# Side-chain replacements in a nanobody directed at HigA

The target is the killer suppression protein HigA from Pseudomonas, and the binder is a nanobody of 113 residues.

Target sequence: MSLDISYSDKKLRNICEKESVAKRHFPLAVVRTLHRRIDDICAADDLFDLPVTLDFLSRIPPGSFSIALSEGYSALFCAVDQKMPTDVHGNVNWQMVRRIKLVEISRDA

Starting nanobody: DVQLVESGGGLVQPGGSLRLSCAASESNFFIYAMAWYRQGPGEQRELVAVILSKDIIYYADSVKGRFTISRDNAKNMVYLLMSNLRPEDTAVYYCNRLRGGPWGQGTQVTVSS

Numbering runs sequentially along each chain and follows no antibody scheme. All structures and effects on binding are estimates from structure prediction, and none has been measured.

The site spans helices, strands and loops of HigA, and all three binding loops (CDRs) of the nanobody reach it. In CDR1, F30 lies against target D9, K11, L12, I15 and H25, while I31 touches target L12 and F26. Backbone hydrogen bonds link binder I31 to target I105 and binder A33 to target E104. Between them, binder Y32 rests on target E104 and S106.

In CDR2, L52 meets target C78 and V103, S53 meets target S8, I56 meets target P62 and K101, and Y58 meets target P61. In CDR3, L98 touches target I60, and R99 reaches target S74, L76, E104 and D108.

Each variant is made from the current lead, the best design so far, and compared with it. The starting nanobody is the first lead.

## L52->S

L52->S in CDR2 is predicted to destabilize the complex severely. Leucine covers target C78 and V103, a nonpolar patch on the strands, whereas the serine variant has no reliable binding pose. A short, polar side chain probably leaves that patch uncovered. The lead keeps L52.

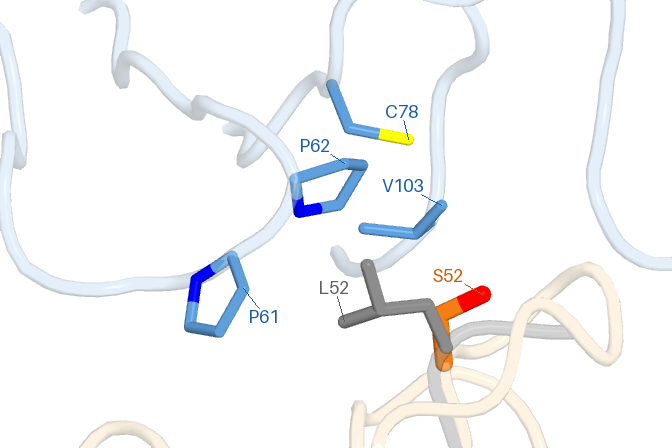
L52->S laid onto the earlier pose, with the old side chain gray, the new one orange, and target P61, P62, C78 and V103 blue. Here and below, any dashes link polar atoms that lie close in one sampled model; the text goes by what most predictions agree on, which may be fewer bonds.

## L52->Y

The binder bearing L52->Y underperforms the current lead in the prediction. No dependable pose emerges to show what becomes of leucine's contacts with target C78 and V103. Tyrosine offers nonpolar surface, but its long, rigid ring may fit the space poorly. Leucine stays.

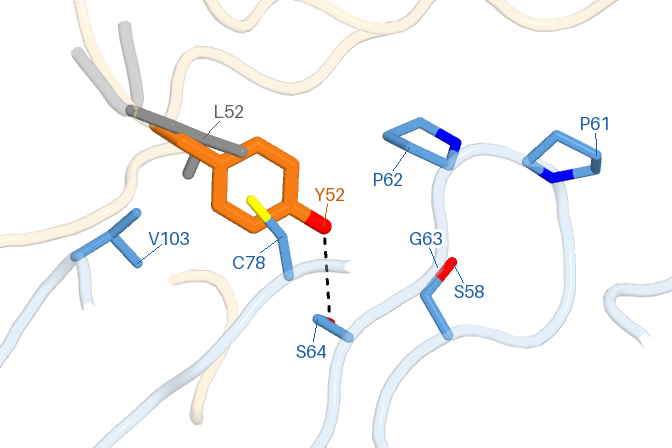
L52->Y among target residues including P61, P62, C78 and V103.

## A33->V

The model suggests that A33->V in CDR1 raises affinity. Valine preserves the backbone hydrogen bond to target E104 and adds contact with target V103. Binder Y32 loses its contact with target E104, and binder L52 with target C78, but burying valine's extra methyl groups plausibly outweighs these losses. This variant becomes the current lead.

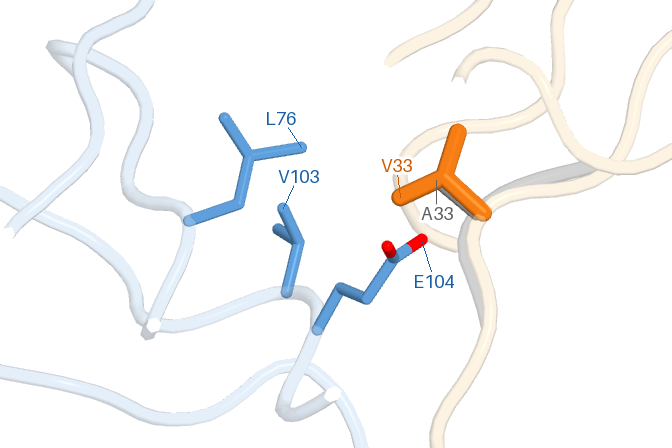
A33->V beside target L76, V103 and E104.

## L52->E

Taken on its own, L52->E appears to disfavor binding strongly in the model. The lead's leucine sits against target V103, while the glutamate variant cannot be placed with confidence. Moving a charge out of water and onto a nonpolar surface is costly, which may explain the drop. The replacement is discarded.

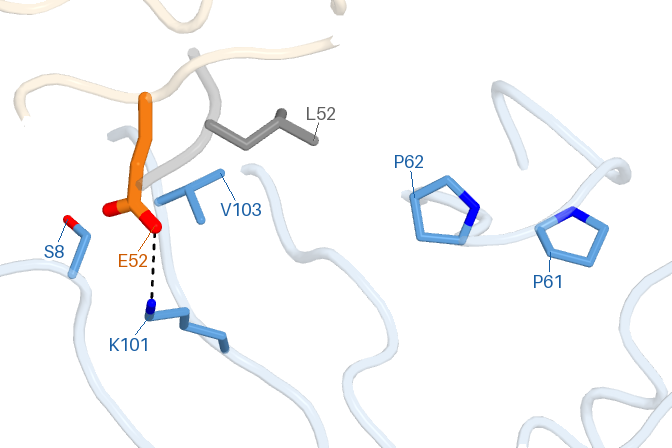
L52->E with target S8, P61, P62, K101 and V103.

## S53->Y

When you put S53->Y into CDR2, predicted affinity falls sharply. Serine fits against target S8, but with tyrosine the nanobody finds no convincing pose. The space beside that target loop may be too tight for a large ring. The lead retains serine.

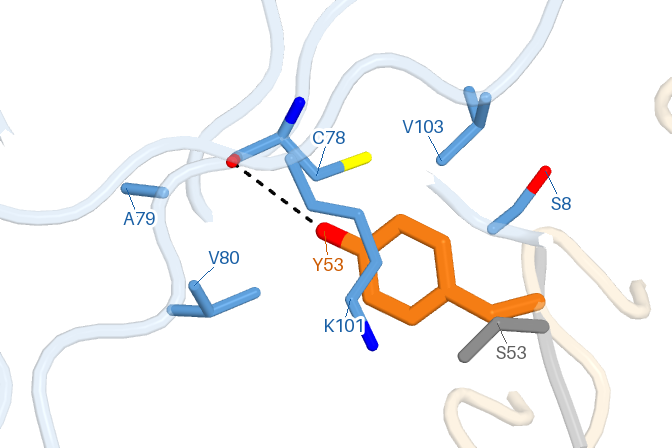
S53->Y near target S8, C78, V80, K101 and V103.

## Y58->W

With Y58->W in CDR2, computed affinity roughly holds. Tyrosine lies on target I60 and P61, and tryptophan on I60 and P62. Binder L47 also gains contact with target I60, and binder L52 with target P61. Either aromatic ring seems to suit this nonpolar loop, and the added contacts bring no clear benefit. Y58 remains.

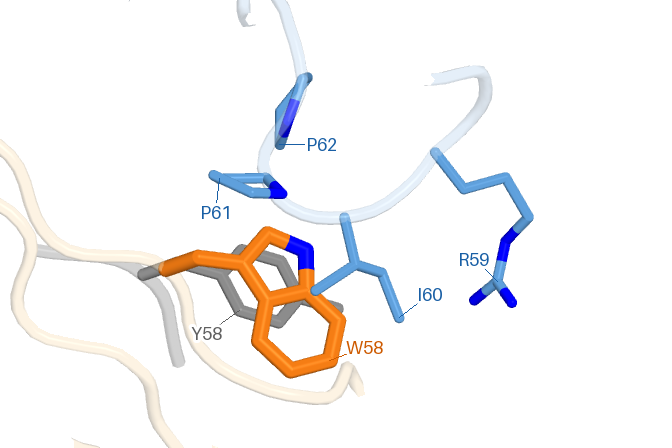
Y58->W against target R59, I60, P61 and P62.

## L52->T

L52->T greatly destabilizes the modelled complex. Where leucine rests on target V103, threonine yields no trustworthy pose. It is shorter and carries a hydroxyl group, so, like serine, it probably lacks the nonpolar reach needed here. The lead is unchanged.

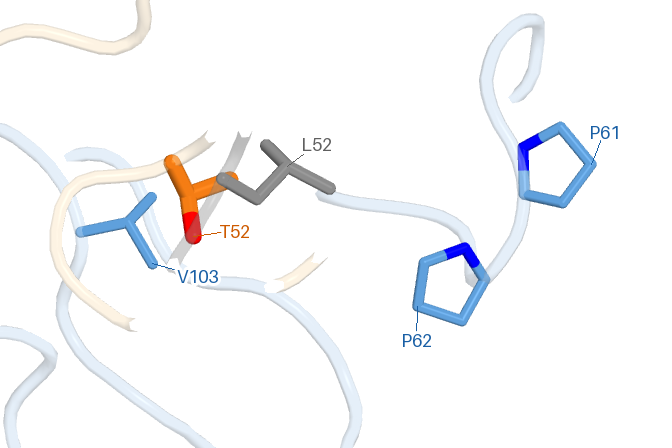
L52->T laid onto the earlier pose, with target P61, P62 and V103.

## Y32->R

The binder bearing Y32->R in CDR1 is predicted to bind less well than the current lead. Tyrosine rests on target S106, whereas arginine only grazes target E104 and S106, and binder F30 loses contact with target L12. The nearby negative charge apparently offers too little to compensate for losing the ring. Y32 is kept.

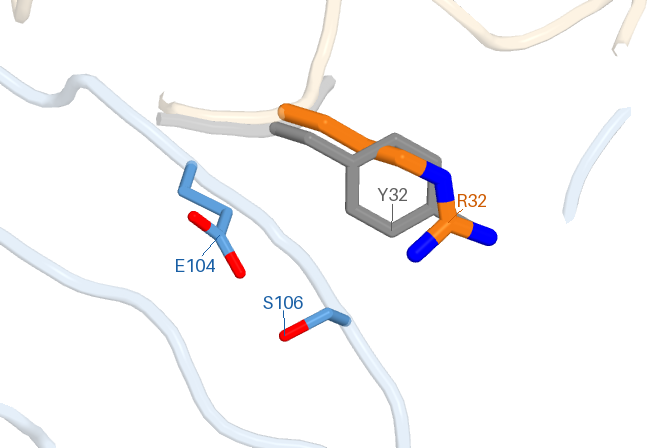
Y32->R beside target E104 and S106.

## S53->H

The model suggests that S53->H leaves affinity lower than before. Histidine keeps serine's contact with target S8 and adds target K101, while binder L52 regains target C78. These gains do not explain the decline, although crowding by the larger side chain is one possibility. Serine stays.

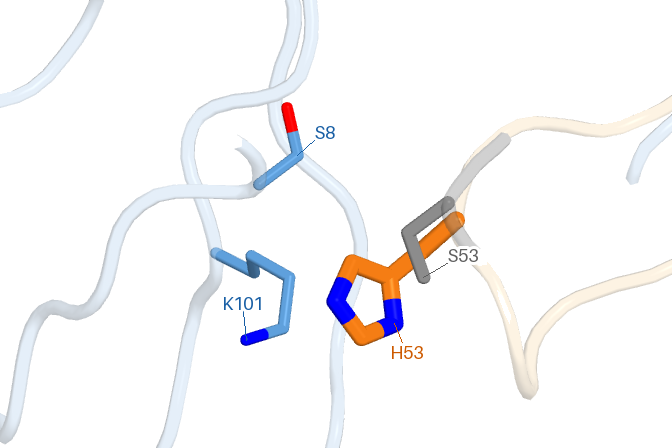
S53->H with target S8 and K101.

## S53->F

Taken on its own, S53->F is predicted to disfavor binding heavily. The arrangement that sets serine against target S8 gives way to an uncertain pose. Phenylalanine lacks tyrosine's hydroxyl yet fares similarly, which points to bulk as the likely problem. The variant is set aside.

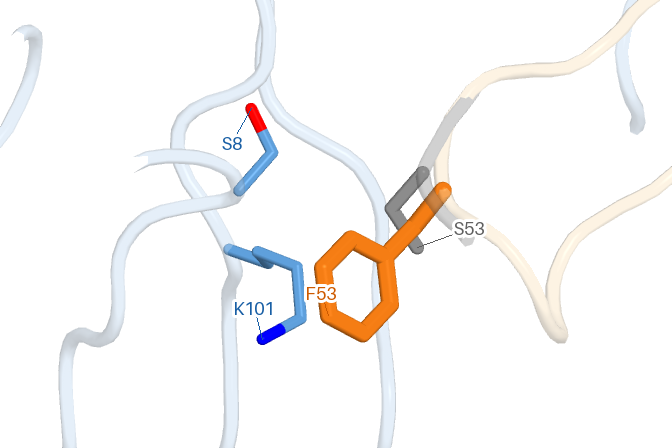
S53->F near target S8 and K101.

## L52->K

When you put L52->K into the binder, expected affinity falls steeply. No reliable pose replaces the one in which leucine touches target V103. Since both charges now fare badly here, the patch seems to need nonpolar cover. The lead keeps leucine.

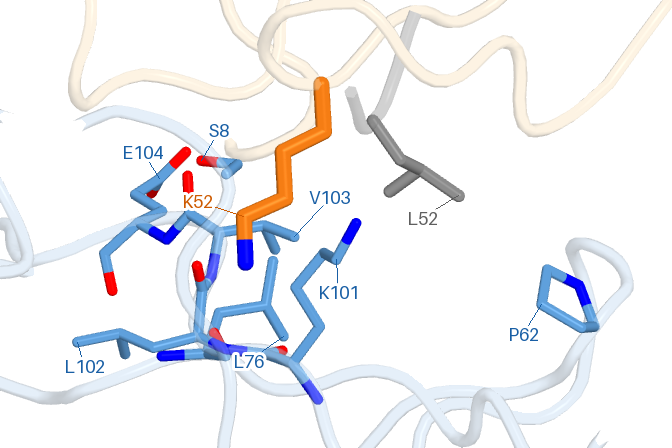
L52->K laid onto the earlier pose, with target residues including L76, K101, V103 and E104.

## I31->V

As a result of I31->V in CDR1, predicted affinity increases. Valine, one carbon smaller, keeps the contact with target L12 and the hydrogen bond between its backbone and that of target I105, but no longer reaches target F26. The contacts alone do not account for the gain. This variant becomes the current lead, carrying I31->V + A33->V.

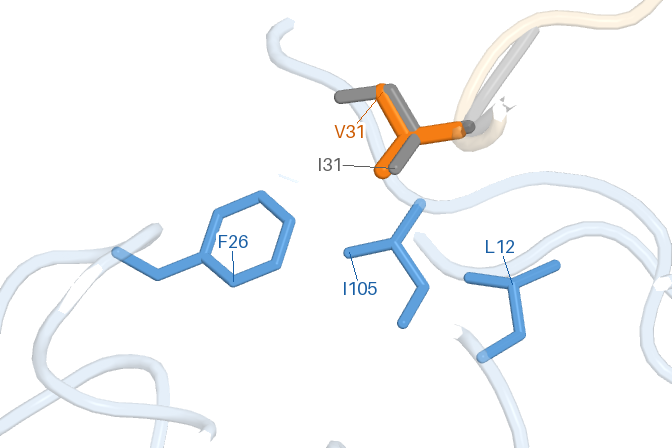
I31->V beside target L12, F26 and I105.

## Y32->K

Y32->K is computed to destabilize the complex severely. Tyrosine lies on target S106 in the lead, but the lysine variant has no well-defined placement. As with arginine, a flexible, charged chain seems a poor substitute for a flat ring. The replacement is dropped.

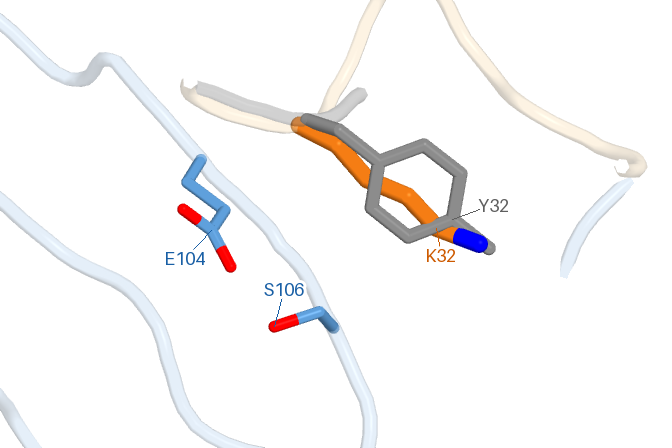
Y32->K with target E104 and S106.

## I56->L

The binder bearing I56->L in CDR2 performs much like the current lead in the prediction. Leucine keeps isoleucine's contact with target P62 and adds target C78, which binder L52 also touches again. The two isomers presumably supply comparable nonpolar surface. With no clear gain, I56 stays.

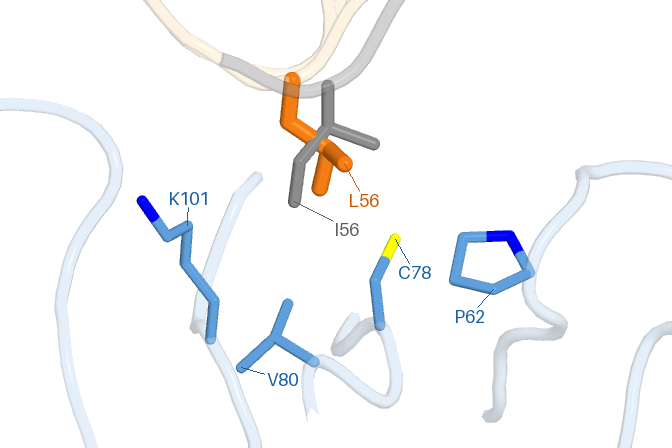
I56->L among target P62, C78, V80 and K101.

## Y32->Q

The model suggests that Y32->Q lowers affinity. Glutamine gives up target S106 and only brushes target E104. Although binder V33 gains contact with E104, binder F30, Y58 and L98 lose target L12, P61 and I60, respectively. A neutral replacement thus falls short too, suggesting that the ring helps seat the wider interface. Tyrosine is retained.

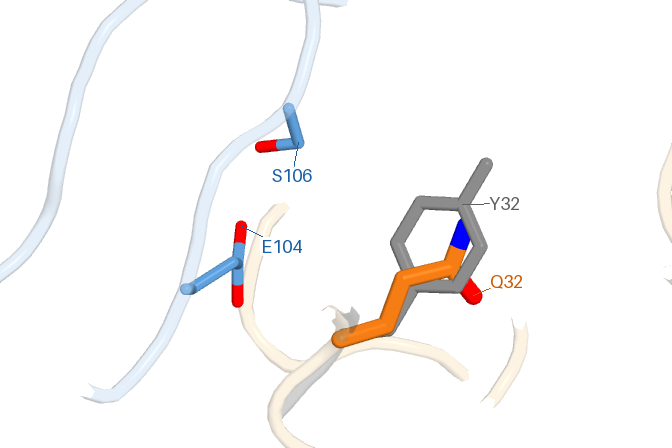
Y32->Q near target E104 and S106.

## L98->F

Taken on its own, L98->F in CDR3 appears to favor binding in the model. Leucine touches only target I60. Phenylalanine lies against both R59 and I60 of the target and forms a backbone hydrogen bond to R59, while binder V50 also reaches I60. The broader side chain may settle this target loop against the nanobody. The replacement joins the current lead.

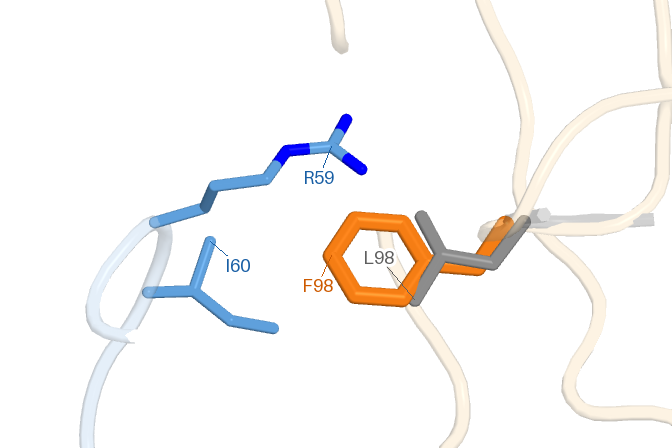
L98->F against target R59 and I60.

## S53->L

When you put S53->L into the binder, modelled affinity falls sharply. Serine sits against target S8, whereas the leucine variant cannot be positioned reliably. Every larger residue tried here, aromatic or aliphatic, does worse, consistent with limited room. S53 remains.

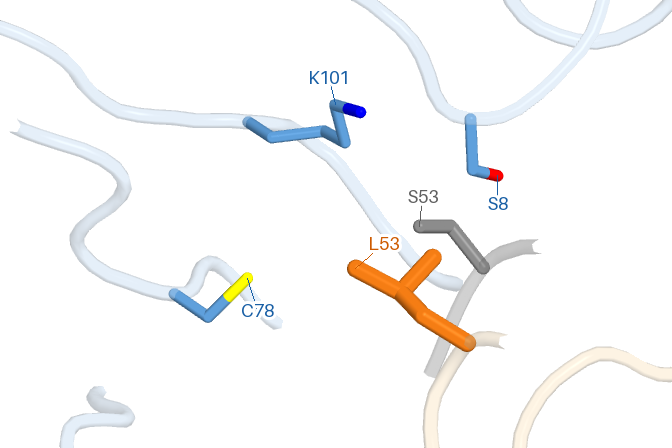
S53->L with target S8, C78 and K101.

## V31->L

After V31->L, predicted affinity holds about level. Leucine trades valine's contact with target L12 for one with target F26 and preserves the backbone hydrogen bond to target I105. One nonpolar contact may simply stand in for the other. The lead keeps valine.

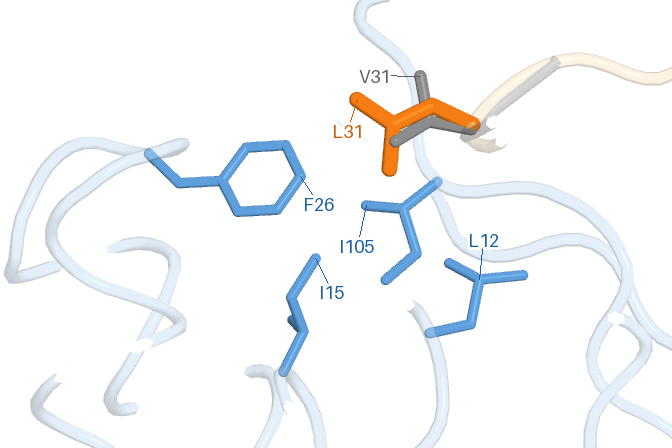
V31->L among target L12, I15, F26 and I105.

## F98->T

F98->T is predicted to destabilize the complex. Threonine still touches target I60 but loses both the packing and the hydrogen bond with target R59. Binder V50 and Y58 lose target I60, and binder R99 loses target L76. New contacts of binder L52 with target P61 and C78, and of binder Y58 with target P62, apparently do not make up for the missing ring. F98 stays.

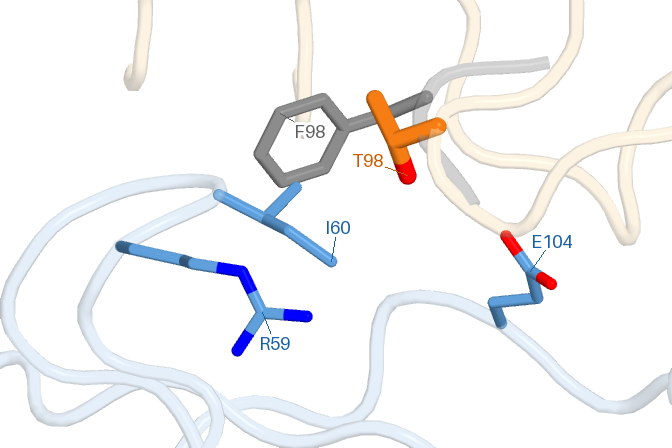
F98->T beside target R59, I60 and E104.

## I31->V + A33->V + L98->F

The best design overall carries I31->V + A33->V + L98->F. It is predicted to bind far better than the starting nanobody, although confidence in its modelled interface is only moderate.

Final sequence: DVQLVESGGGLVQPGGSLRLSCAASESNFFVYVMAWYRQGPGEQRELVAVILSKDIIYYADSVKGRFTISRDNAKNMVYLLMSNLRPEDTAVYYCNRFRGGPWGQGTQVTVSS

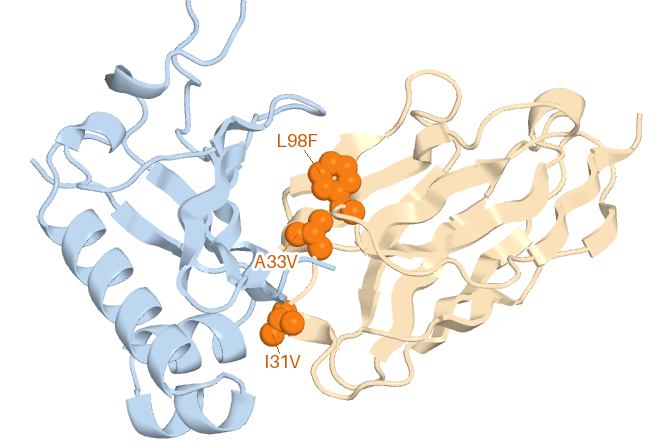
The whole final complex, with HigA pale blue, the nanobody pale orange, and the side chains from I31->V + A33->V + L98->F as orange spheres.

## What HigA wants from a binder

The predictions favor a CDR1 held to target E104 and I105 by backbone hydrogen bonds, with nonpolar side chains alongside. Binder position 33 prefers valine to alanine beside target V103. Position 31 prefers valine to isoleucine, with leucine about as good as valine. Position 32 does best with tyrosine over target S106.

At the target loop from R59 to P62, the predictions favor aromatic binder residues: phenylalanine at 98, and tyrosine or tryptophan at 58. Elsewhere in CDR2, they favor leucine at 52 against target V103, a small serine at 53 against target S8, and either isoleucine or leucine at 56.

Other contacts in the final model are untested by replacement. Binder F30 covers the target helices, binder N28 and N73 form hydrogen bonds to target H25 and D9, respectively, and binder R97 and R99 form salt bridges with target E104.

The predictions argue against polar, charged or oversized residues at binder position 52, added bulk at 53, flexible polar or charged chains at 32, and a small polar residue at 98. They also caution against judging a variant by added contacts, since several variants gain contacts with no rise in predicted affinity.